# Fitting a minibinder to the helical face of PhoU

How can one small protein cover oily side chains while also satisfying the charges beside them? That is the problem at this site on the bacterial phosphate-specific transport system accessory protein PhoU, where methionines and aromatic rings share a helical surface with lysines and arginines. All structures and binding effects here are inferred by computation, not observed.

The target sequence: MVRAHLDREYEGELRKLREDLLLMGAKVEDMLTSSMRALARRDTKLAEKTMAVDREINRLEMEIDEACLRVLARRQPVASDLRFITMALKLVTDLERMGDLGVNICERVIELNEEEPLKPYVEVVNMAEAAQGMLRDALDAFVEGDIERAHSVIDRDSVVDAYYKSIFRELLTYMMENPRNIYRATRVQSIAKYIERMADHATNLAEMVVFMVRGKDIRHAGRGGKSASRIPLESKRDLLELPPESTRKKQ

The starting binder: SLEELIADFERKMKIFALIRKELKRQYIGDDGDDGDDEEAIEALEEANEIVQESQDLYKERFVEEVKSM

Modelled complex:
Amino acid sequence: MVRAHLDREYEGELRKLREDLLLMGAKVEDMLTSSMRALARRDTKLAEKTMAVDREINRLEMEIDEACLRVLARRQPVASDLRFITMALKLVTDLERMGDLGVNICERVIELNEEEPLKPYVEVVNMAEAAQGMLRDALDAFVEGDIERAHSVIDRDSVVDAYYKSIFRELLTYMMENPRNIYRATRVQSIAKYIERMADHATNLAEMVVFMVRGKDIRHAGRGGKSASRIPLESKRDLLELPPESTRKKQ
Amino acid sequence: SLEELIADFERKMKIFALIRKELKRQYIGDDGDDGDDEEAIEALEEANEIVQESQDLYKERFVEEVKSM
């Protein structure tokens, strides 16, 4: 069945999927960066323009879903290729949700820009930079199959969580000083929460990279070549070594 | 004065109530129908826990101040 030119077509389809996933991730990074610029500069037009990027993210999700289904229907992928396609289907869900969170951030920025600034938002921008670094490293880990980089992303989720809690506690101080600060402070708190949720989704991406690489390592390690019967590949959960529901980001 | 301490405490408790009301509006909306039920509820619960931690510290400080008078 597999001939040189058919192999090149198949490899081209898988490469296109990878490229589209990376493009989708790049658009999420752009949304986060631009939304923080809109916050810091009080630029409502930039916030509105940034929200429009979500339409491209949603388009890419639909195109990737369709391409995955087409490959499954036409090619009968097995082993690592099937694992990659399964990962792609799960990753687009996380990336699409990050796009939605980017829209939510921009909506709060627009609301805040209708009011006088509460304070400089340096800590929120720093938090977003940490989350962006996690997303970039998760995507780089995906490209390289770099399990150690993926683990570093997973470990860094606690840094973003600490930013969120610190920011919220500081905002509570502002609200207790003057209840007129509550409206603006809760919008800033929401922005920080949306950033924390984006970091959680980046952690899900990194966990899927670990899943993909470990699945390859176990299958290619060959101990299973002679010992595969001791850990049957036919056990659907064990065979696929799919992460449990914990790899889907809980909010 | 004790009266001033009590009035200040009551004012702070009203502020906490306003904060919780606005957080609820942000996560769930005015009628509770506009957000993702589970994720929004969990986020609101987390936020309310942080608010409660702060509120408990104000209550403890109030008790200490009353006892010191």
């Amino acid at each position: 069945m597999v001939r040189a030119h058919l192999d090149r077509e198949y490899e081209g389809e898988l490469r296109k999927l990878r490229e589209d996933l990376l493009l989708m991730g790049a658009k999420v990074e752009d949304m986060l960066t631009s939304s923080m610029r809109a916050l810091a500069r009080r630029d409502t037009k930039l916030a509105e323009k940034t929200m429009a990027v979500d339409r491209e993210i949603n388009r890419l999700e639909m195109e990737i879903d369709e391409a995955c289904l087409r490959v499954l229907a036409r090619r009968q992928p097995v082993a690592s290729d099937l694992r990659f396609i399964t990962m792609a289907l799960k990753l687009v869900t996380d990336l699409e949700r990050m796009g939605d969170l980017g829209v939510n951030i921009c909506e709060r920025v627009i609301e805040l820009n209708e009011e006088e600034p509460l304070k400089p938002y340096v800590e929120v921008v720093n938090m977003a930079e940490a989350a962006q670094g996690m997303l970039r490293d998760a995507l780089d880990a995906f490209v390289e199959g770099d399990i150690e980089r993926a683990h570093s992303v997973i470990d860094r989720d606690s840094v973003v969580d600490a930013y969120y809690k610190s920011i919220f506690r500081e905002l509570l101080t502002y609200m207790m000083e003057n209840p007129r600060n509550i409206y603006r402070a809760t919008r800033v708190q929401s922005i920080a929460k949306y950033i924390e949720r984006m970091a959680d989704h980046a952690t899900n991406l990194a966990e899927m990279v670990v899943f993909m690489v470990r699945g390859k390592d176990i299958r290619h390690a060959g101990r299973g070549g002679k010992s595969a019967s001791r850990i049957p590949l036919e056990s659907k959960r064990d065979l696929l070594e799919l992460p449990p529901e914990s790899t889907r980001k809980k909010q | 004065s004790l009266e001033e301490l009590i009035a200040d405490f009551e004012r702070k408790m009203k502020i906490f109530a306003l904060i919780r009301k606005e957080l609820k509006r942000q996560y769930i909306g005015d009628d509770g129908d506009d957000g993702d039920d589970e994720e929004a509820i969990e986020a609101l619960e987390e936020a309310n826990e942080i608010v409660q931690e702060s509120q408990d510290l104000y209550k403890e400080r109030f008790v200490e101040e009353v006892k010191s008078m």

The binder has 69 residues, so every higher residue number belongs to PhoU. Each mutant is built on, and compared with, the incumbent: the best design so far.

## The two contacting helices

Does the F16Q/L23R mutant show enhanced predicted affinity over the starting design? No, greatly diminished. In the binder's first helix, F16 originally rests on target M176 and L23 on T186, but the mutant cannot be placed reliably. Making nonpolar contacts polar or charged is a plausible cause, though neither mutation can be singled out.

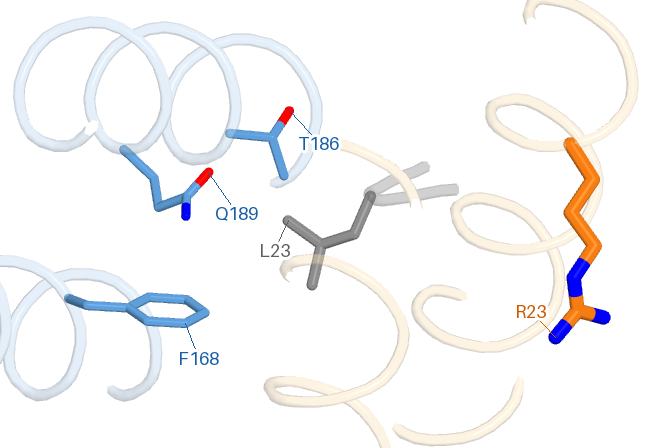
L23R is laid onto the earlier pose near target F168, T186 and Q189, with the old side chain gray, the new one orange and target residues blue. Dashes in these pictures mark polar contacts in a single prediction; the description keeps to bonds found in a majority of the models.

How does E46D/I50M look for binding? Promising: predicted binding improves, and this mutant becomes the incumbent. In the second helix, D46 keeps the salt bridge to target K193 and adds a hydrogen bond to Y164. Where I50 met F168, flexible M50 also reaches Y164, K165 and R169. Either mutation, or both, could supply the gain.

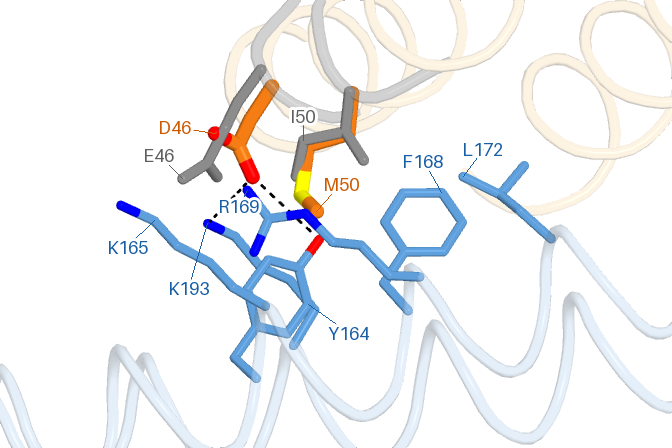
E46D and I50M appear with target Y164, K165, F168, R169 and K193.

## Along the first helix

Which direction does modelled binding move with I15S/F16Y? Downward. Both positions still touch target M176, but the small, polar S15 gives up isoleucine's contact with P179, and binder Y58 leaves M176. Thinner nonpolar cover may be the cost.

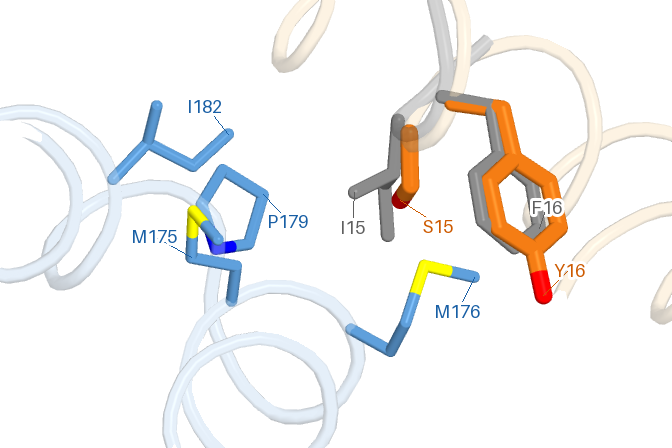
I15S and F16Y are shown beside target M175, M176, P179 and I182.

Does E22D enhance predicted affinity over the incumbent? No, it diminishes it. Aspartate keeps the packing against target I182 and T186 and the salt bridge to R187, even adding a hydrogen bond to T186. These local contacts do not explain the decline, although binder Y27 does lose touch with Y194.

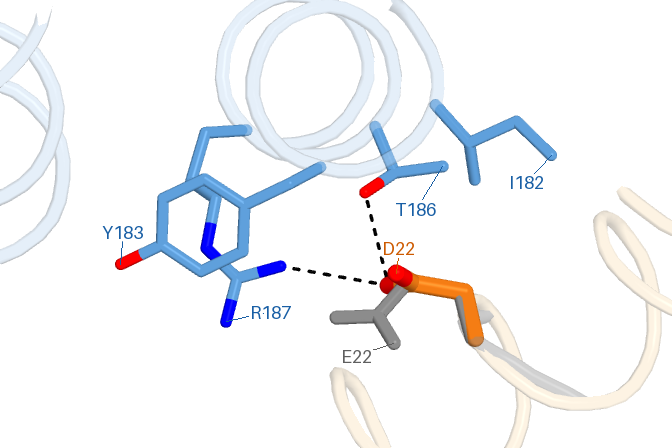
E22D is drawn with target I182, Y183, T186 and R187.

How does I19E/E42S look? Very poor; computed binding deteriorates sharply. In the incumbent, I19 nestles among target L172, M175 and I182, while E42 on the second helix pairs with R197. The mutant finds no dependable binding position. Burying a charge among oily groups is a likely penalty, but the acid at 42 disappears too.

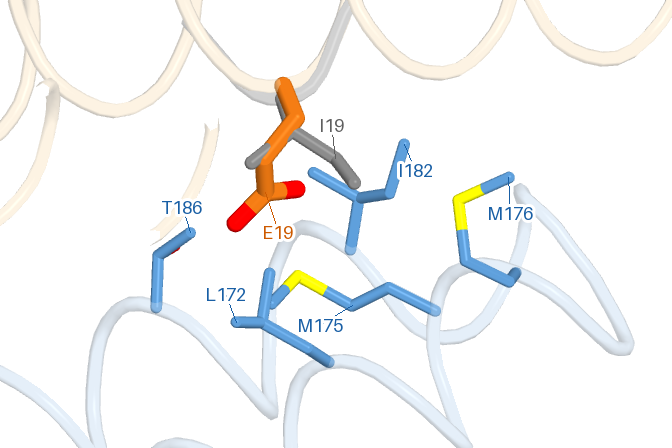
I19E is overlaid on the earlier pose among target L172, M175 and I182.

Which way does predicted binding go with F16E? Down. The ring that lay against target M176 gives way to an acid that only grazes it, suggesting that this methionine prefers a broad nonpolar partner.

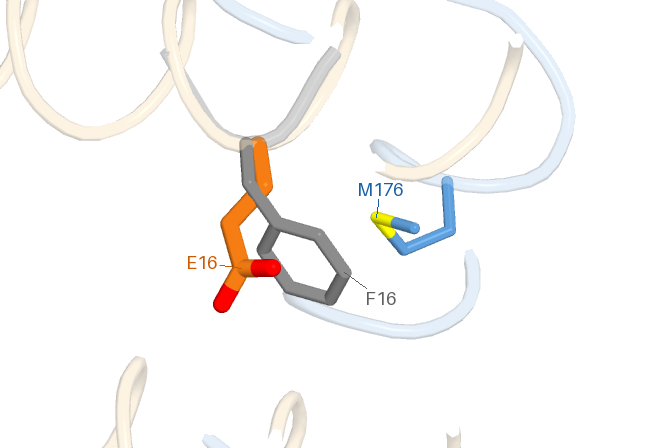
F16E is shown next to target M176.

Does F16Y alone show enhanced modelled affinity? No, comparable, so F16 stays. Tyrosine preserves the aromatic contact with target M176, although binder Y58 leaves that residue and D46 loses its hydrogen bond to Y164. This tolerance points to I15S as the likely liability in the earlier pair.

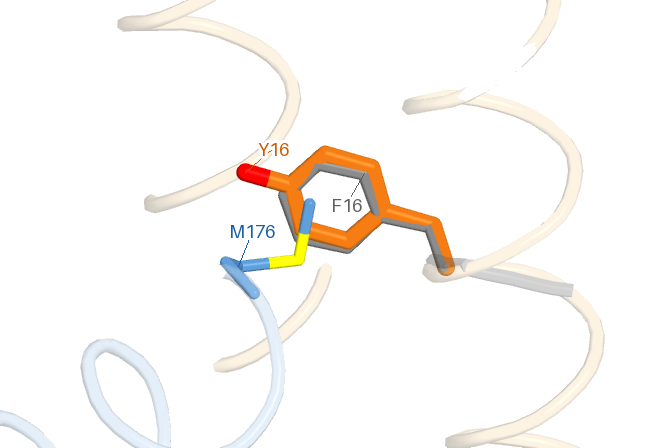
F16Y is shown next to target M176.

How does I19L/Y58W look for binding? Poor; it is predicted to deteriorate. L19 retains target M175 but lets go of L172 and I182. On the second helix, W58 merely brushes L172 and M176. Both replacements are hydrophobic, so the trouble may be shape, at either position.

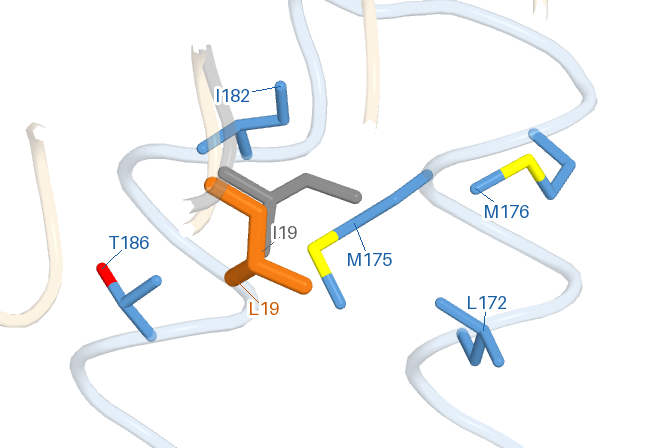
I19L appears among target L172, M175, M176 and I182.

Which direction does computed binding take with L18I/I19L? Steeply downward. I18 settles against target I182, which L18 hardly reached, but L19 again holds only M175, and binder Q26 and Y27 lose contacts with S190. Suspicion falls on leucine's different branching at 19, though I19L is not tested alone.

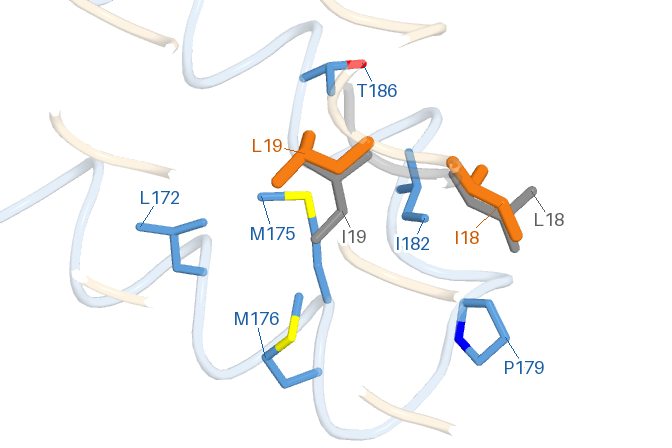
L18I and I19L are drawn with target L172, M175, P179 and I182.

## The second helix and the nonpolar patch

Does the E39A/M50F mutant have enhanced predicted affinity? No, comparable, and it is not kept. A39 retains a backbone hydrogen bond to target R197 but forfeits the salt bridge, while F50 trades Y164 for L172 and stays on K165, F168 and R169. The mutations could each be neutral, or could cancel.

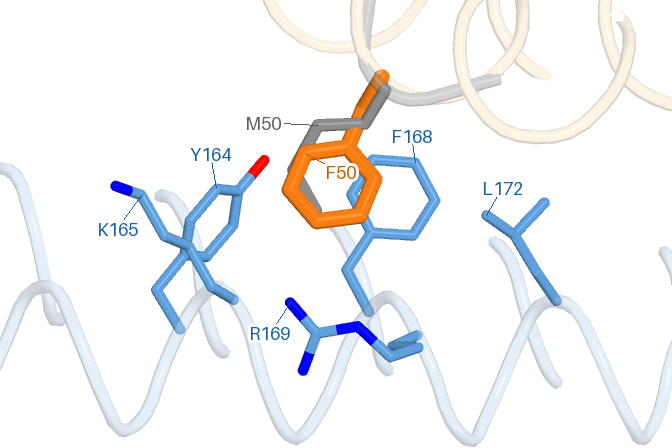
M50F appears with target Y164, K165, F168, R169 and L172.

How does V51E look? Very poor; modelled binding falls a long way. Valine only skims target F168 and L172, and glutamate skims F168, so lost packing here explains little. A carboxylate may be costly beside this oily patch, or may disturb how the binder's helices sit together.

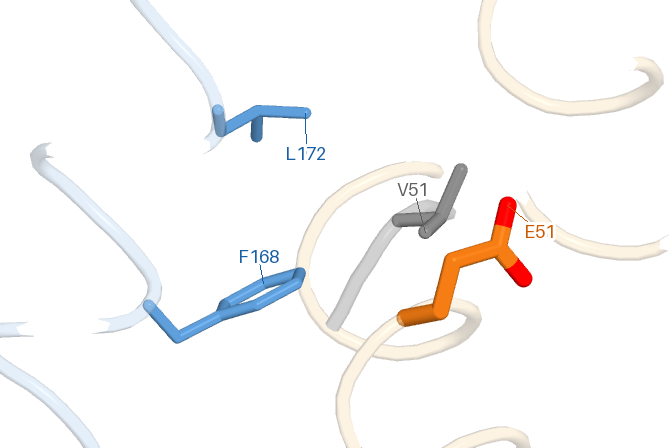
V51E is shown near target F168 and L172.

Which way does predicted binding move with I19A/E42Q? Far downward, with no trustworthy arrangement of the complex. Alanine is probably too short to span target L172, M175 and I182 as I19 does, and neutral glutamine cannot reproduce the salt bridge to R197. Their effects cannot be separated.

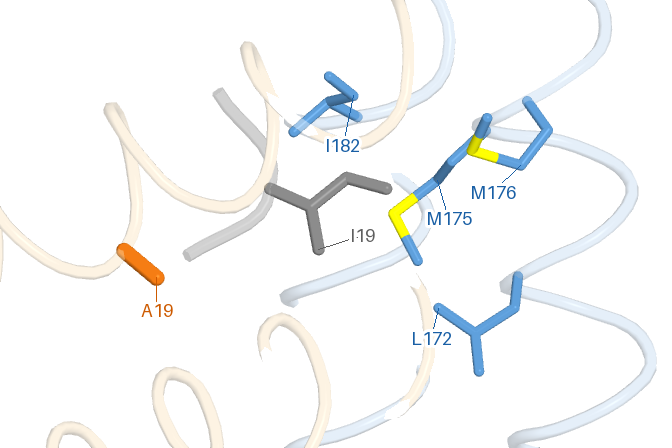
I19A is overlaid on the earlier pose beside target L172, M175, M176 and I182.

Does F16W/A47L enhance computed affinity? No, it diminishes it. W16 adds target L172 to its M176 contact, while binder I19 loses L172. L47 meets Q189 and K193 instead of alanine's partner, F168. The extra bulk at either position may displace useful packing.

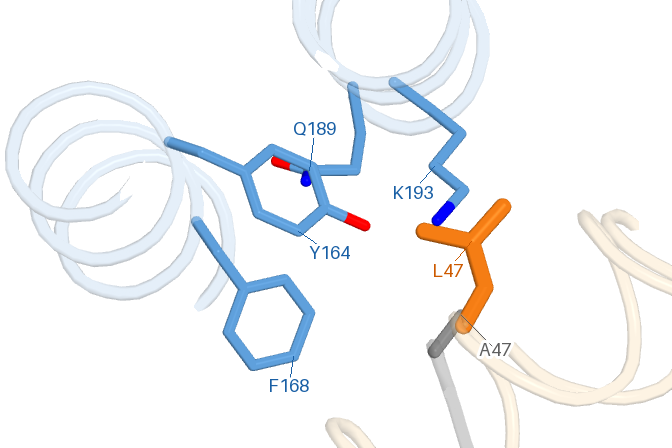
A47L is drawn with target Y164, F168, Q189 and K193.

## The charged and polar rim

How does E53F look for binding? Unremarkable, with the prediction unchanged and the incumbent retained. The second helix loses its salt bridge to target R169, and phenylalanine finds no lasting partner. That bridge appears dispensable, as ion pairs exposed to water often are.

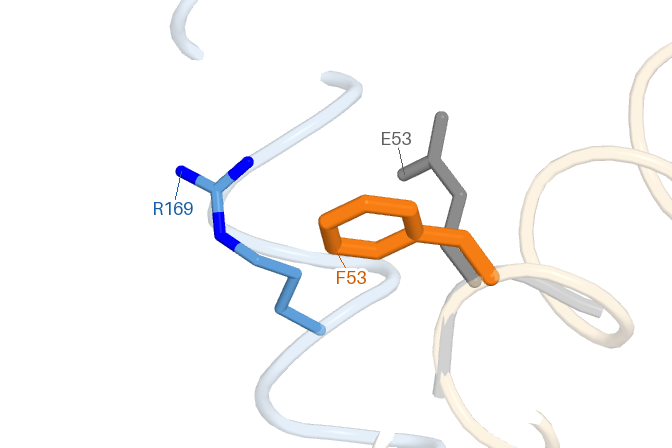
E53F is shown with target R169.

Which direction does modelled binding move with E42R/E53D? Downward. The salt bridges to target R197 and R169 both vanish, and neither new residue makes a stable contact. Since position 53 tolerates losing its bridge, the likelier cause is R42 bringing positive charge near R197.

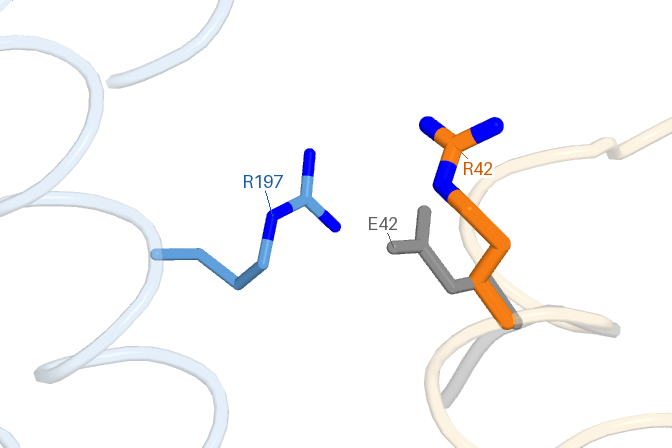
E42R is shown with target R197.

Does A43T show enhanced predicted affinity? No, diminished. Threonine lies against target K193 as alanine does, but neighbouring binder E42 loses its bridge to R197, and Q26 and Y27 lose packing against S190 and Q189. A branched side chain may crowd this close approach.

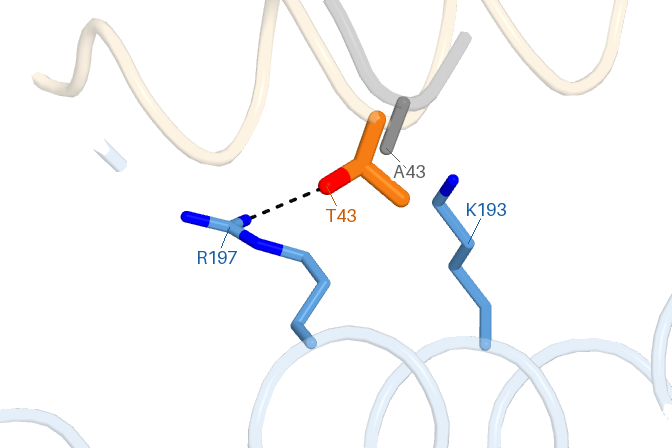
A43T appears beside target K193 and R197.

How does Q26V look? Promising: computed binding improves, making this mutant the incumbent. On the first helix, glutamine's hydrogen bond to target R187 and contact with S190 give way to valine packing against R187. Arginine's hydrocarbon stem may suit a compact nonpolar neighbour. The gain comes despite binder E42 and E53 losing their salt bridges.

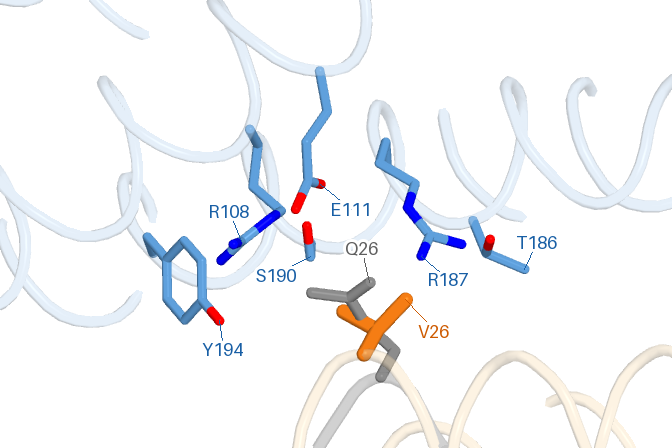
Q26V is drawn with target R108, T186, R187 and S190.

Which way does predicted binding go with S54Y? Nowhere; it stays about flat, and S54 remains. This second-helix serine scarcely reaches target L172, whereas tyrosine presses against L172 and M176 and hydrogen-bonds to T173. The added contacts bring no evident benefit, for reasons the structure leaves unclear.

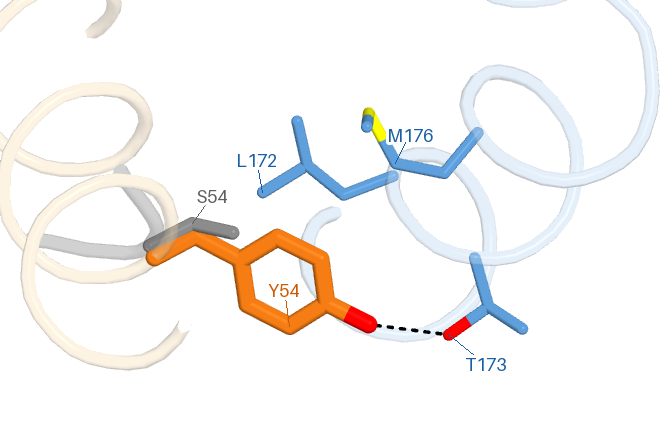
S54Y appears with target L172, T173 and M176.

## The whole interface

The best design carries E46D, I50M and Q26V. It is predicted to bind far better than the start, with a confidently modelled interface.

Its sequence: SLEELIADFERKMKIFALIRKELKRVYIGDDGDDGDDEEAIEALEDANEMVQESQDLYKERFVEEVKSM

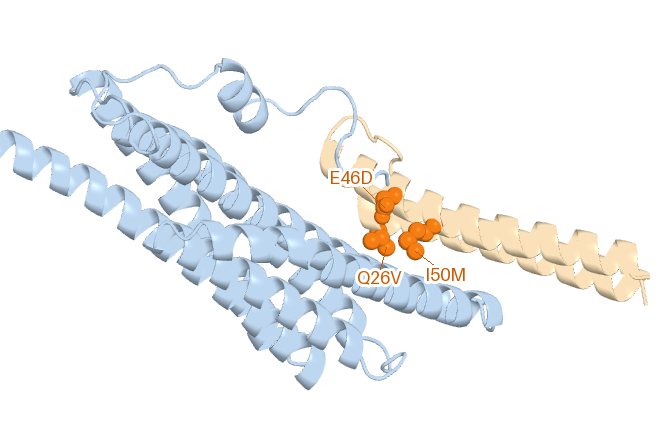
The final complex shows the target in pale blue and the binder in pale orange, with side chains that differ from the start as orange spheres.

What does PhoU want from a binder? The predictions favor well-fitted nonpolar cover along the first helix: isoleucine at 15 and phenylalanine or tyrosine at 16 against target M176, and isoleucine at 19 among L172, M175 and I182. Every mutant altering 19 fares worse, though each carries another mutation. Farther along, the favored design sets L23 on T186, both E22 and V26 at R187, and Y27 against Q189, S190 and Y194.

On the second helix, the predictions favor D46 together with M50, reaching target K193, Y164 and F168, with small residues at 43 and probably 47. They argue against acids at 16 and 51, against shortening E22 and, less directly, against a charge at 19 or a positive one at 42. Fit appears to matter more than accumulating contacts, since the bridge at 53 can go and new packing at 54 can arrive with little change in predicted binding.